# Nanobody replacements against a Kingella surface-adhesin E family protein

Target, a surface-adhesin E family protein from Kingella (possibly a single domain): MKKLSVLLCLLGLSGTGWAESLIIIGITNDGVLYGDLSSRTPNRAWFVYNYTKPQKLPFNPRKFYTQVKFYVEINCSTRQLAILTSISYSRSGRVIDNQTPQYPQLSYVTPGTWGEDMYQFVCHSYPQ

Starting nanobody, numbered sequentially along the chain: EVQLVESGGGLVQAGGSLRLSCVASGIDNFGIYSAWYRQPPGNERDWVATISPDRTGYADSVKGRFTVSRDNAKNTLYLQMNSLEPEDTATYYCWDWFHQIWGQGTLVTVSS

Backbone model:
């Protein structure tokens, strides 16, 4: 019975708090964009982008990533966003790069881009 | 609309220098990664240089000769190219990672 209890704890721990609240918010020719419902605030959320093909790492084209997670702040009234953190993952799920700028840069949300999908996820889910 | 516009290309003698510029419009500044790529005639687009807030990186073929920089006040990405060789002949493109957009390109021709 102790072994069964340990197994249930491990399964429960494995099944909690990871990525259970990701929803698809955009589909493109090269991947799928997800929003994380559990992290969403009135002006921030985590996002995940899964590429269909491996991408060359921006600073080392001999290394490849298949997923990026990024934390975004959005100003819903001005339609601006800033990437606070980005984390690139290999196919095996290892972190192979990350960036947390000291001075995150603002960008205007552009229709037909990731920015529009992120804006809608954060701003239109609450604006009532 | 977000657009990237390269300029500063042209014909230059081997051993010469050029400075390319890439002006972003429709955004206040570049995202985390900005990069230069180049496409030699009849070949695929190759990575040249990348800049982020904390780092720069270069392809081995240009390391020590090319310098990438960014002027946030002018919303402009630069590529300083020194000691140019005929093998550097290509259309040079700037790229913004976050918006996933490319410029139209500027042609650099290096003559012997």
């Amino acid at each position: 019975m102790k072994k069964l209890s340990v197994l249930l704890c491990l399964l429960g721990l494995s099944g909690t708090g990871w990525a259970e609240s990701l929803i698809i918010i955009g589909i493109t020719n090269d991947g799928v964009l997800y929003g994380d419902l559990s992290s969403r605030t009135p002006n921030r959320a985590w996002f995940v982008y899964n590429y269909t093909k491996p991408q060359k790492l921006p600073f080392n084209p001999r290394k490849f990533y298949t997923q990026v997670k990024f934390y975004v702040e959005i100003n819903c009234s001005t339609r601006q966003l800033a990437i606070l953190t980005s984390i690139s993952y290999s196919r095996s799920g290892r972190v192979i790069d990350n960036q947390t700028p000291q001075y995150p840069q603002l960008s205007y949300v552009t229709p037909g881009t990731w920015g529009e999908d992120m804006y809608q996820f954060v701003c239109h889910s609450y604006p009532q | 609309e977000v657009q990237l516009v390269e300029s500063g290309g042209g014909l230059v003698q081997a051993g010469g220098s050029l400075r390319l510029s890439c002006v972003a419009s429709g955004i206040d500044n570049f995202g985390i990664y900005s990069a230069w790529y180049r496409q030699p005639p009849g070949n695929e687009r190759d990575w040249v240089a990348t800049i982020s807030p904390d780092r720069t990186g270069y392809a081995d073929s240009v390391k020590g000769r090319f310098t990438v920089s960014r002027d946030n006040a002018k919303n402009t990405l630069y590529l300083q190219m020194n000691s140019l060789e005929p093998e550097d002949t290509a259309t040079y493109y700037c790229w913004d990672w976050f918006h996933q957009i490319w410029g139209q390109g500027t042609l650099v021709t290096v003559s012997s």

All structures and binding changes here were predicted by computation, not measured.

## T50W

On a quick computational pass, T50W seemed to hurt binding relative to the starting design, the initial reference. In CDR2, T50 had rested against target P58 and F59 and hydrogen-bonded to the P58 backbone. The mutant could not be placed reliably, but tryptophan was plausibly too bulky for so close an approach to this loop.

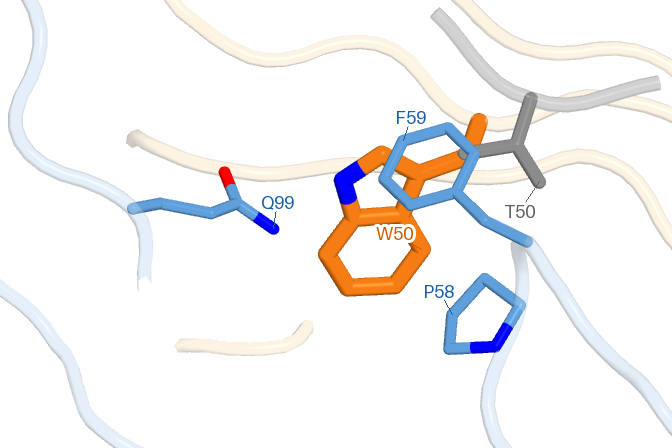
T50W near target P58 and F59, with the old side chain in gray, the new one in orange and target residues in blue. Dashes in these pictures mark polar contacts in a single prediction; only those that persist from model to model count as bonds in the text.

## T50Q

With T50Q, predicted binding was poorer, and the binding geometry was uncertain. Glutamine can donate hydrogen bonds, but its polar group sits farther out than threonine's and may have overshot the target P58 backbone.

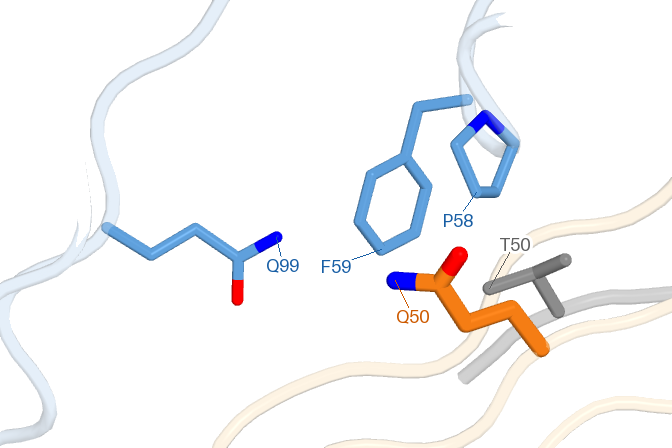
T50Q beside target P58, F59 and Q99.

## R55I

The R55I mutant underperformed the reference in predicted binding. R55, in CDR2, had lain against target F59 and formed a salt bridge with target D97. No dependable complex emerged, though the loss of a charge that could pair with D97 was a likely cause.

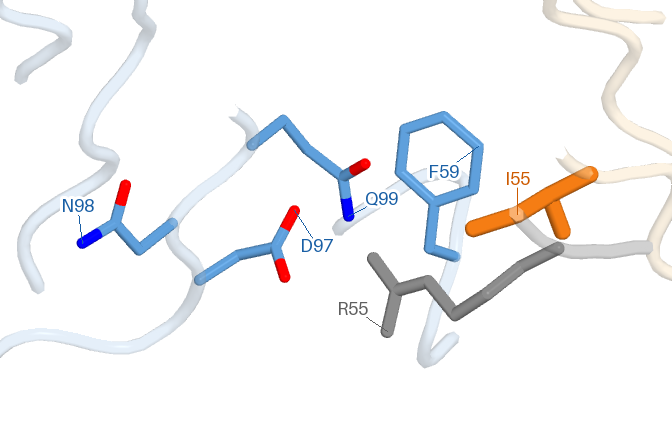
R55I with target F59, D97 and Q99.

## N29S/S52H

Introducing N29S/S52H was predicted to weaken binding greatly. N29 in CDR1 had hydrogen-bonded to the target L106 backbone, while S52 in CDR2 had touched target F59 and hydrogen-bonded to Q99. Serine might have fallen short, or histidine crowded its site. The mutant's placement was unreliable, and neither replacement could be singled out.

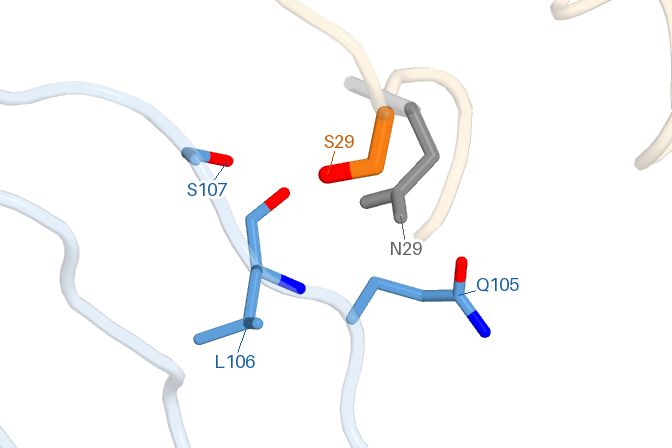
N29S near target Q105, L106 and S107, with the mutant overlaid on the earlier design's pose.

## T50S

Our model suggested that T50S left recognition of the target about the same, so the reference stood. S50 kept the contact with target F59 but lost those with P58, and binder N29 lost its bond to target L106. New contacts from binder D54 to target P101 and binder R55 to target Q99 may have compensated. Alongside the tryptophan and glutamine results, this suggested that small size mattered more at position 50 than the backbone bond.

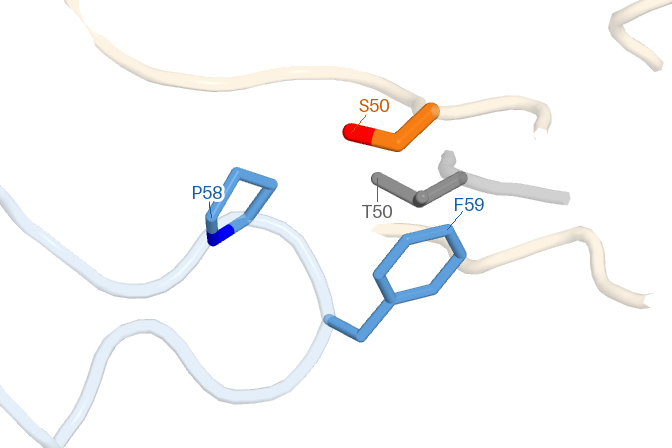
T50S next to target P58 and F59.

## D28T/N29F

At first pass, D28T/N29F seemed to help predicted binding, and it became the reference. In CDR1, D28 had leaned on target Y108 and N29 had bonded to the target L106 backbone. Now T28 hydrogen-bonded to target S107, and the backbone of F29 bonded to target Q105 and S107.

Binder F30 also reached target S107 and binder F98 reached target G115, while binder W97 left target I83. Since F29 bonded through its backbone, the gain may have come from a better-seated loop rather than from the aromatic ring. The two replacements were not tested separately.

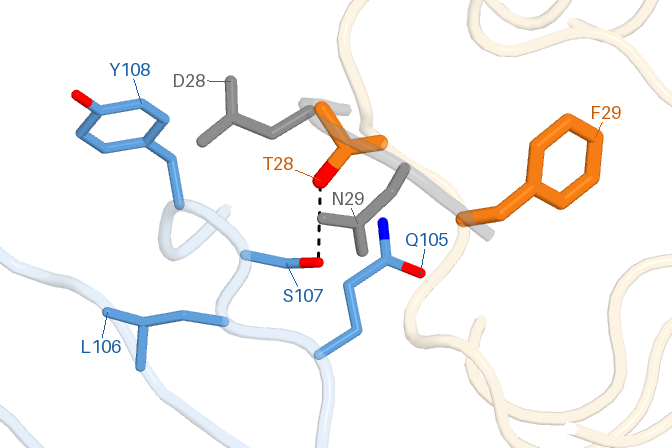
D28T/N29F along target Q105 to Y108, with the old binder overlaid on the new pose.

## S52T/F98L

With S52T/F98L, binding was predicted to be much poorer. F98 in CDR3 had nestled among target L81, I83, W114, G115 and M118, a largely hydrophobic patch that leucine would probably fill less fully. Threonine added a methyl group where S52 had met target F59 and Q99. Either could have been responsible, and the mutant had no trustworthy pose.

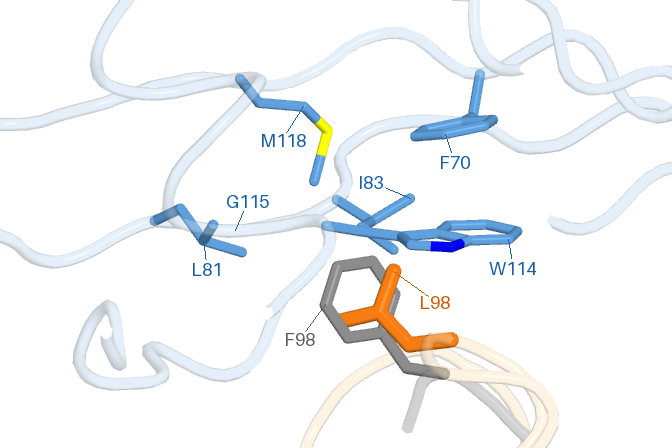
F98L among target L81, I83, W114, G115 and M118.

## I32F

The I32F mutant outperformed the reference in predicted binding and replaced it. In CDR1, I32 had contacted target I83 and P101. Phenylalanine kept both and extended to target S86 and Q99, suggesting that its broad ring covered surface that isoleucine had left open.

Elsewhere, binder F29, D54 and W97 gained contacts with target S107, P101 and W114, respectively. The improvement came despite binder T28 and F30 letting go of target S107 and framework W47 losing its bond to the target P58 backbone.

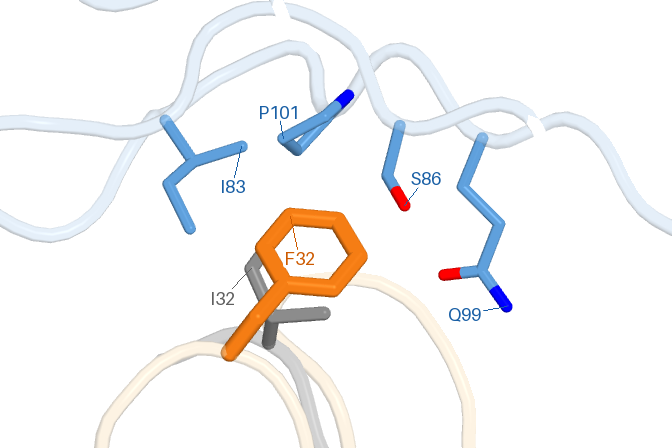
I32F against target I83, S86, Q99 and P101.

## T50N/D54N

Introducing T50N/D54N was expected to weaken binding sharply. Besides exchanging T50 beside target P58 and F59 for a larger amide, it neutralized CDR2 residue D54, which had touched target P101 and hydrogen-bonded to the Q102 backbone. The complex was too uncertain to interpret. The result fitted a size limit at position 50, but D54N could also have contributed.

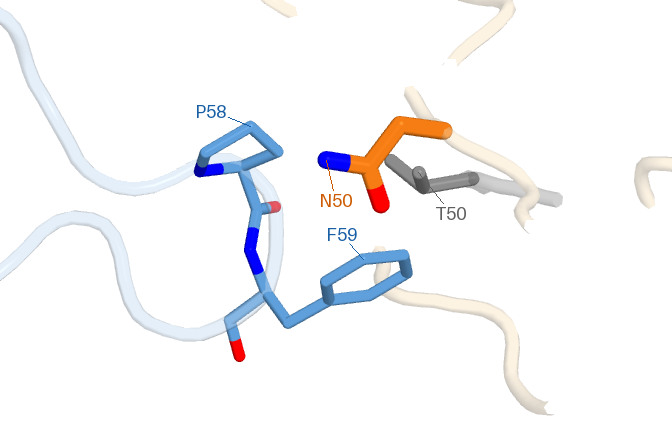
T50N beside target P58 and F59.

## F29V/F30Q

Our model suggested that F29V/F30Q made little difference to recognition, and it was not kept. F29 had rested on target S107, whereas V29 found no lasting partner. Binder position 30 went the other way, with glutamine meeting S107 where phenylalanine had made no stable contact. Binder W47 also regained its bond to target P58. Neither CDR1 ring appeared essential, although losses and gains may have cancelled.

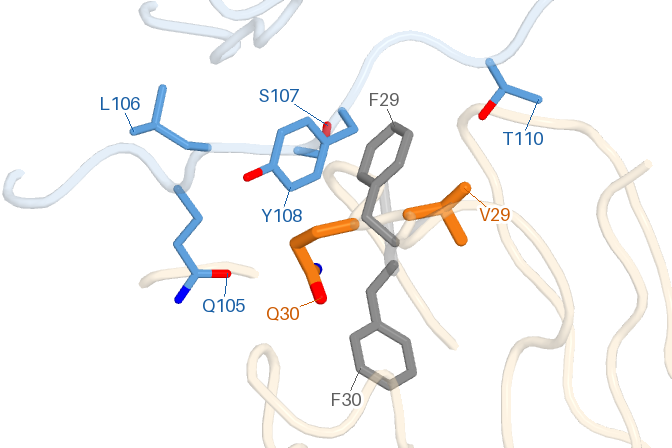
F29V/F30Q near target Q105 to Y108 and T110.

## Q100K

On a quick computational pass, Q100K seemed to help binding, and it was carried forward as the reference. Q100 in CDR3 had only grazed target D30. Lysine formed a salt bridge with that aspartate, hydrogen-bonded to target Y49 and lay against target W114. The site probably suited a positive tip on a long, nonpolar stem. The backbone of binder F98 also gained a bond to target W114, while binder Y33 lost its bond to target D97.

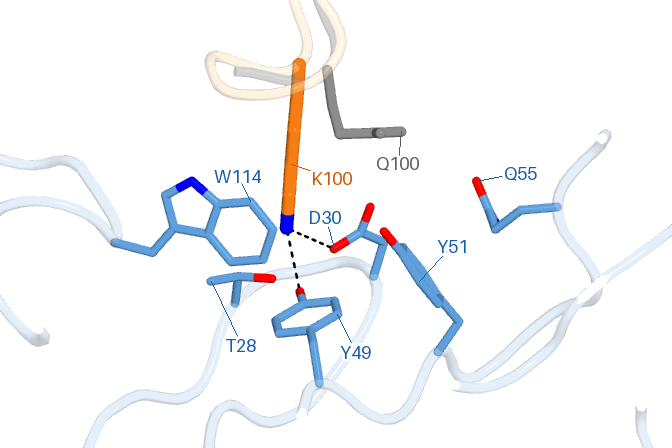
Q100K with target D30, Y49 and W114.

## Y33A

With Y33A, modelled binding was poorer. Y33 in CDR1 had pressed against target P58 and F59 and hydrogen-bonded to Q99, but alanine merely brushed P58. Losing both the ring and its hydroxyl probably left a gap. The rest of the loop also changed, with binder F29 leaving target S107 and Y108, binder F32 leaving target P101, and binder I27 reaching target T110.

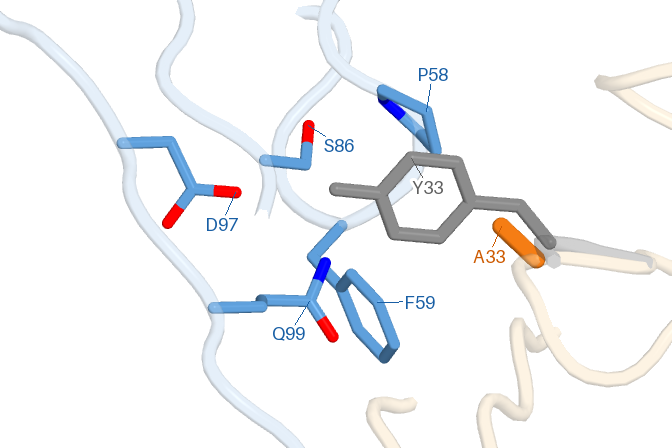
Y33A near target P58, F59, D97 and Q99.

## R55F/G57I

The R55F/G57I mutant fell far short of the reference in predicted binding. F55 contacted target F59 and Q99 but could not reproduce arginine's salt bridge with target D97. Also in CDR2, I57 sat against target F59, which glycine had hardly reached.

Binder Y33 regained its bond to target D97, while binder T50 lost packing against target P58 and binder F29 left target S107 and Y108. Added hydrophobic contact apparently did not make up for the missing charge, though replacing a flexible glycine may have had its own cost.

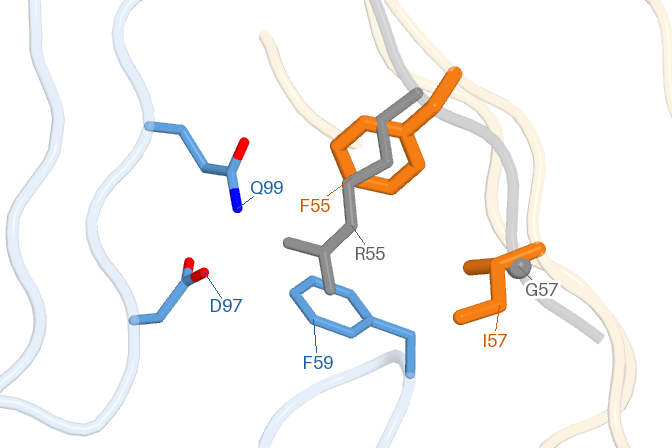
R55F/G57I around target F59, D97 and Q99.

## S52E

Introducing S52E was predicted to weaken binding markedly. Like serine, glutamate touched target F59 and hydrogen-bonded to Q99, but it also brought a negative charge close to target D97. Repulsion was the likely problem, perhaps compounded by size. Binder T50 lost its bond to the target P58 backbone, and CDR1 traded the F29 contacts for new ones through I27 and F30.

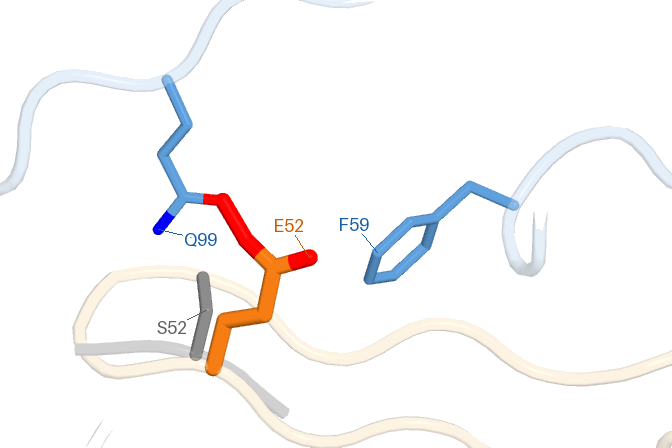
S52E beside target F59 and Q99.

## T28H/G31T

Our model suggested that T28H/G31T enhanced recognition, making it the new reference. H28 lay against target Y108, as T28 had, and added a hydrogen bond between their backbones. G31 had scarcely met target S107, whereas T31 hydrogen-bonded to it and touched target I83, a pairing that suits threonine's hydroxyl and methyl groups.

Binder I27 also reached target Y108, framework N72 met target Q105, and binder Y33 recovered its bond to target D97. Binder F29 withdrew from target S107 and Y108. The credit belonged to the pair, since neither replacement was tried alone.

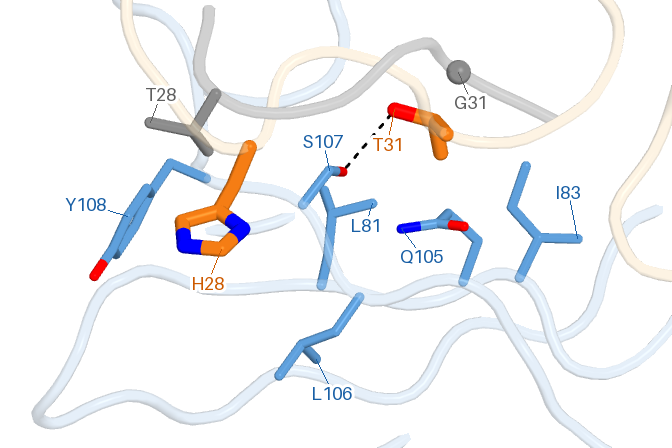
T28H/G31T near target I83, S107 and Y108.

## P53V/R55V

At first pass, P53V/R55V seemed to hurt predicted binding badly. P53 had rested against target P101 and may have helped hold the shape of CDR2. Valine there removed the proline's constraint, while valine at 55 removed the partner for target D97. No reliable pose was obtained, and the two effects could not be separated.

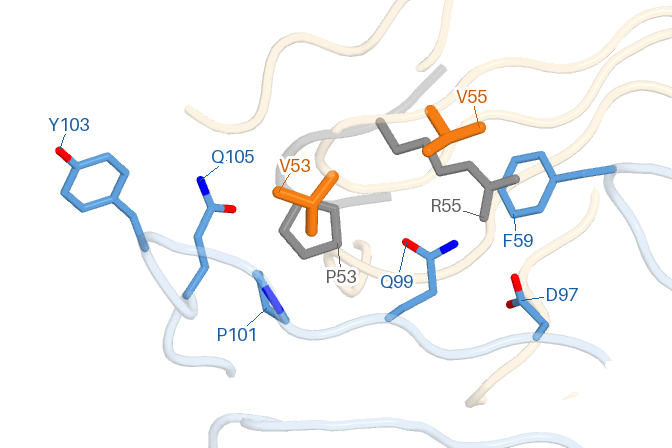
P53V/R55V near target F59, D97, Q99 and P101.

## H28V/R55I

With H28V/R55I, binding was computed to be poorer. V28 lost histidine's packing and backbone bond with target Y108 and only skimmed target T110. I55 touched target F59 and Q99 but offered no salt bridge to D97. Binder F29 returned to target S107 and Y108, while binder W97 lost a hydrogen bond to target Y51. R55I had already been unfavorable alone, so the role of H28V remained unclear.

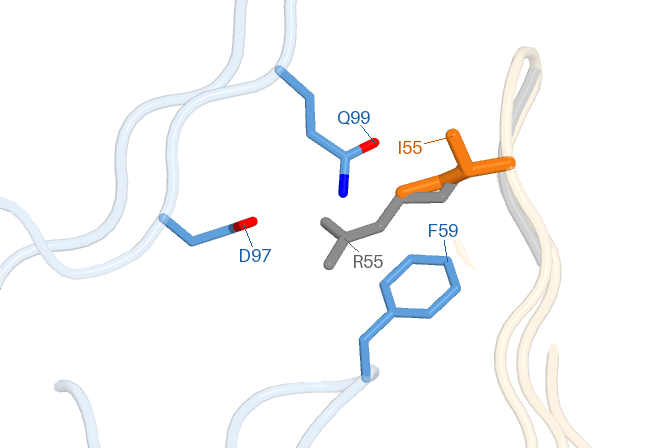
R55I next to target F59, D97 and Q99.

## H28D/F32I

The H28D/F32I mutant, which restored the starting residues at both positions, underperformed the reference in predicted binding. D28 still touched target Y108 and bonded to its backbone, though the backbone-to-backbone link was gone. I32 retained target I83, Q99 and P101 but missed S86.

Binder I27 left target Y108, binder T31 lost its bond to target S107, and binder D54 swapped contact with target P101 for a bond to Q99. The decline agreed with the earlier benefit of F32, although H28D may have shared the blame.

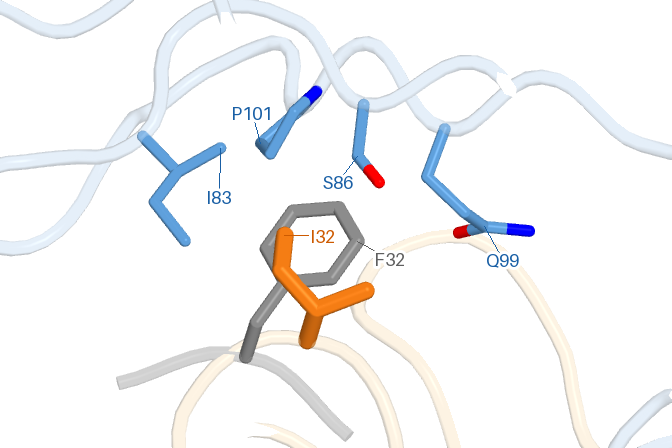
F32I against target I83, S86, Q99 and P101.

## Final design

The best design was the reference reached with T28H/G31T. It carried D28H/N29F/G31T/I32F/Q100K relative to the start and was predicted to bind far better, with a confidently modelled interface.

Final sequence: EVQLVESGGGLVQAGGSLRLSCVASGIHFFTFYSAWYRQPPGNERDWVATISPDRTGYADSVKGRFTVSRDNAKNTLYLQMNSLEPEDTATYYCWDWFHKIWGQGTLVTVSS

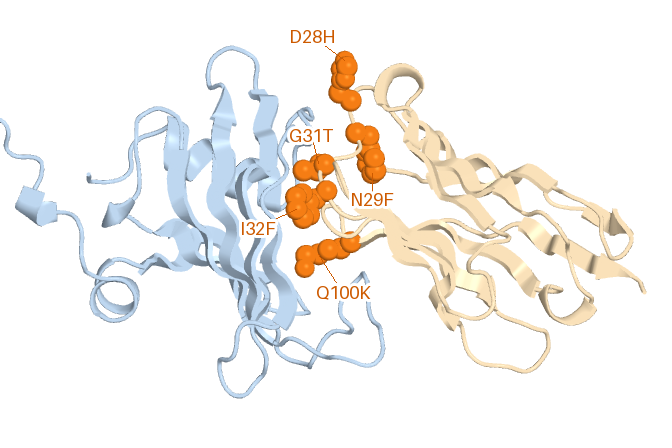
The final complex, with the target in pale blue, the binder in pale orange and side chains that differ from the start as orange spheres.

## What the target wanted from a binder

The predictions favored aromatic coverage of the target's hydrophobic surfaces. Binder F32 spanned target I83 to P101, and binder Y33 covered target P58 and F59 alongside framework W47. In CDR3, W97 and F98 occupied the patch around target V68, L81, I83, W114 and M118. Single replacements supported the rings at 32 and 33, while the case for the others rested mainly on their contacts.

They also favored positive partners for the target's aspartates, with binder K100 facing target D30 and binder R55 facing target D97. Small hydroxyl side chains suited binder positions 50 and 52. Along target S107 and Y108, H28 and T31 were favored as a pair, while binder positions 29 and 30 appeared more tolerant.

The changes to avoid, by these predictions, were larger side chains at binder position 50, negative charge at 52, hydrophobic substitutes for R55 and loss of the ring at 33. Binder P53, D54, G57 and F98 were changed only in unfavorable pairs, so keeping them was the cautious choice.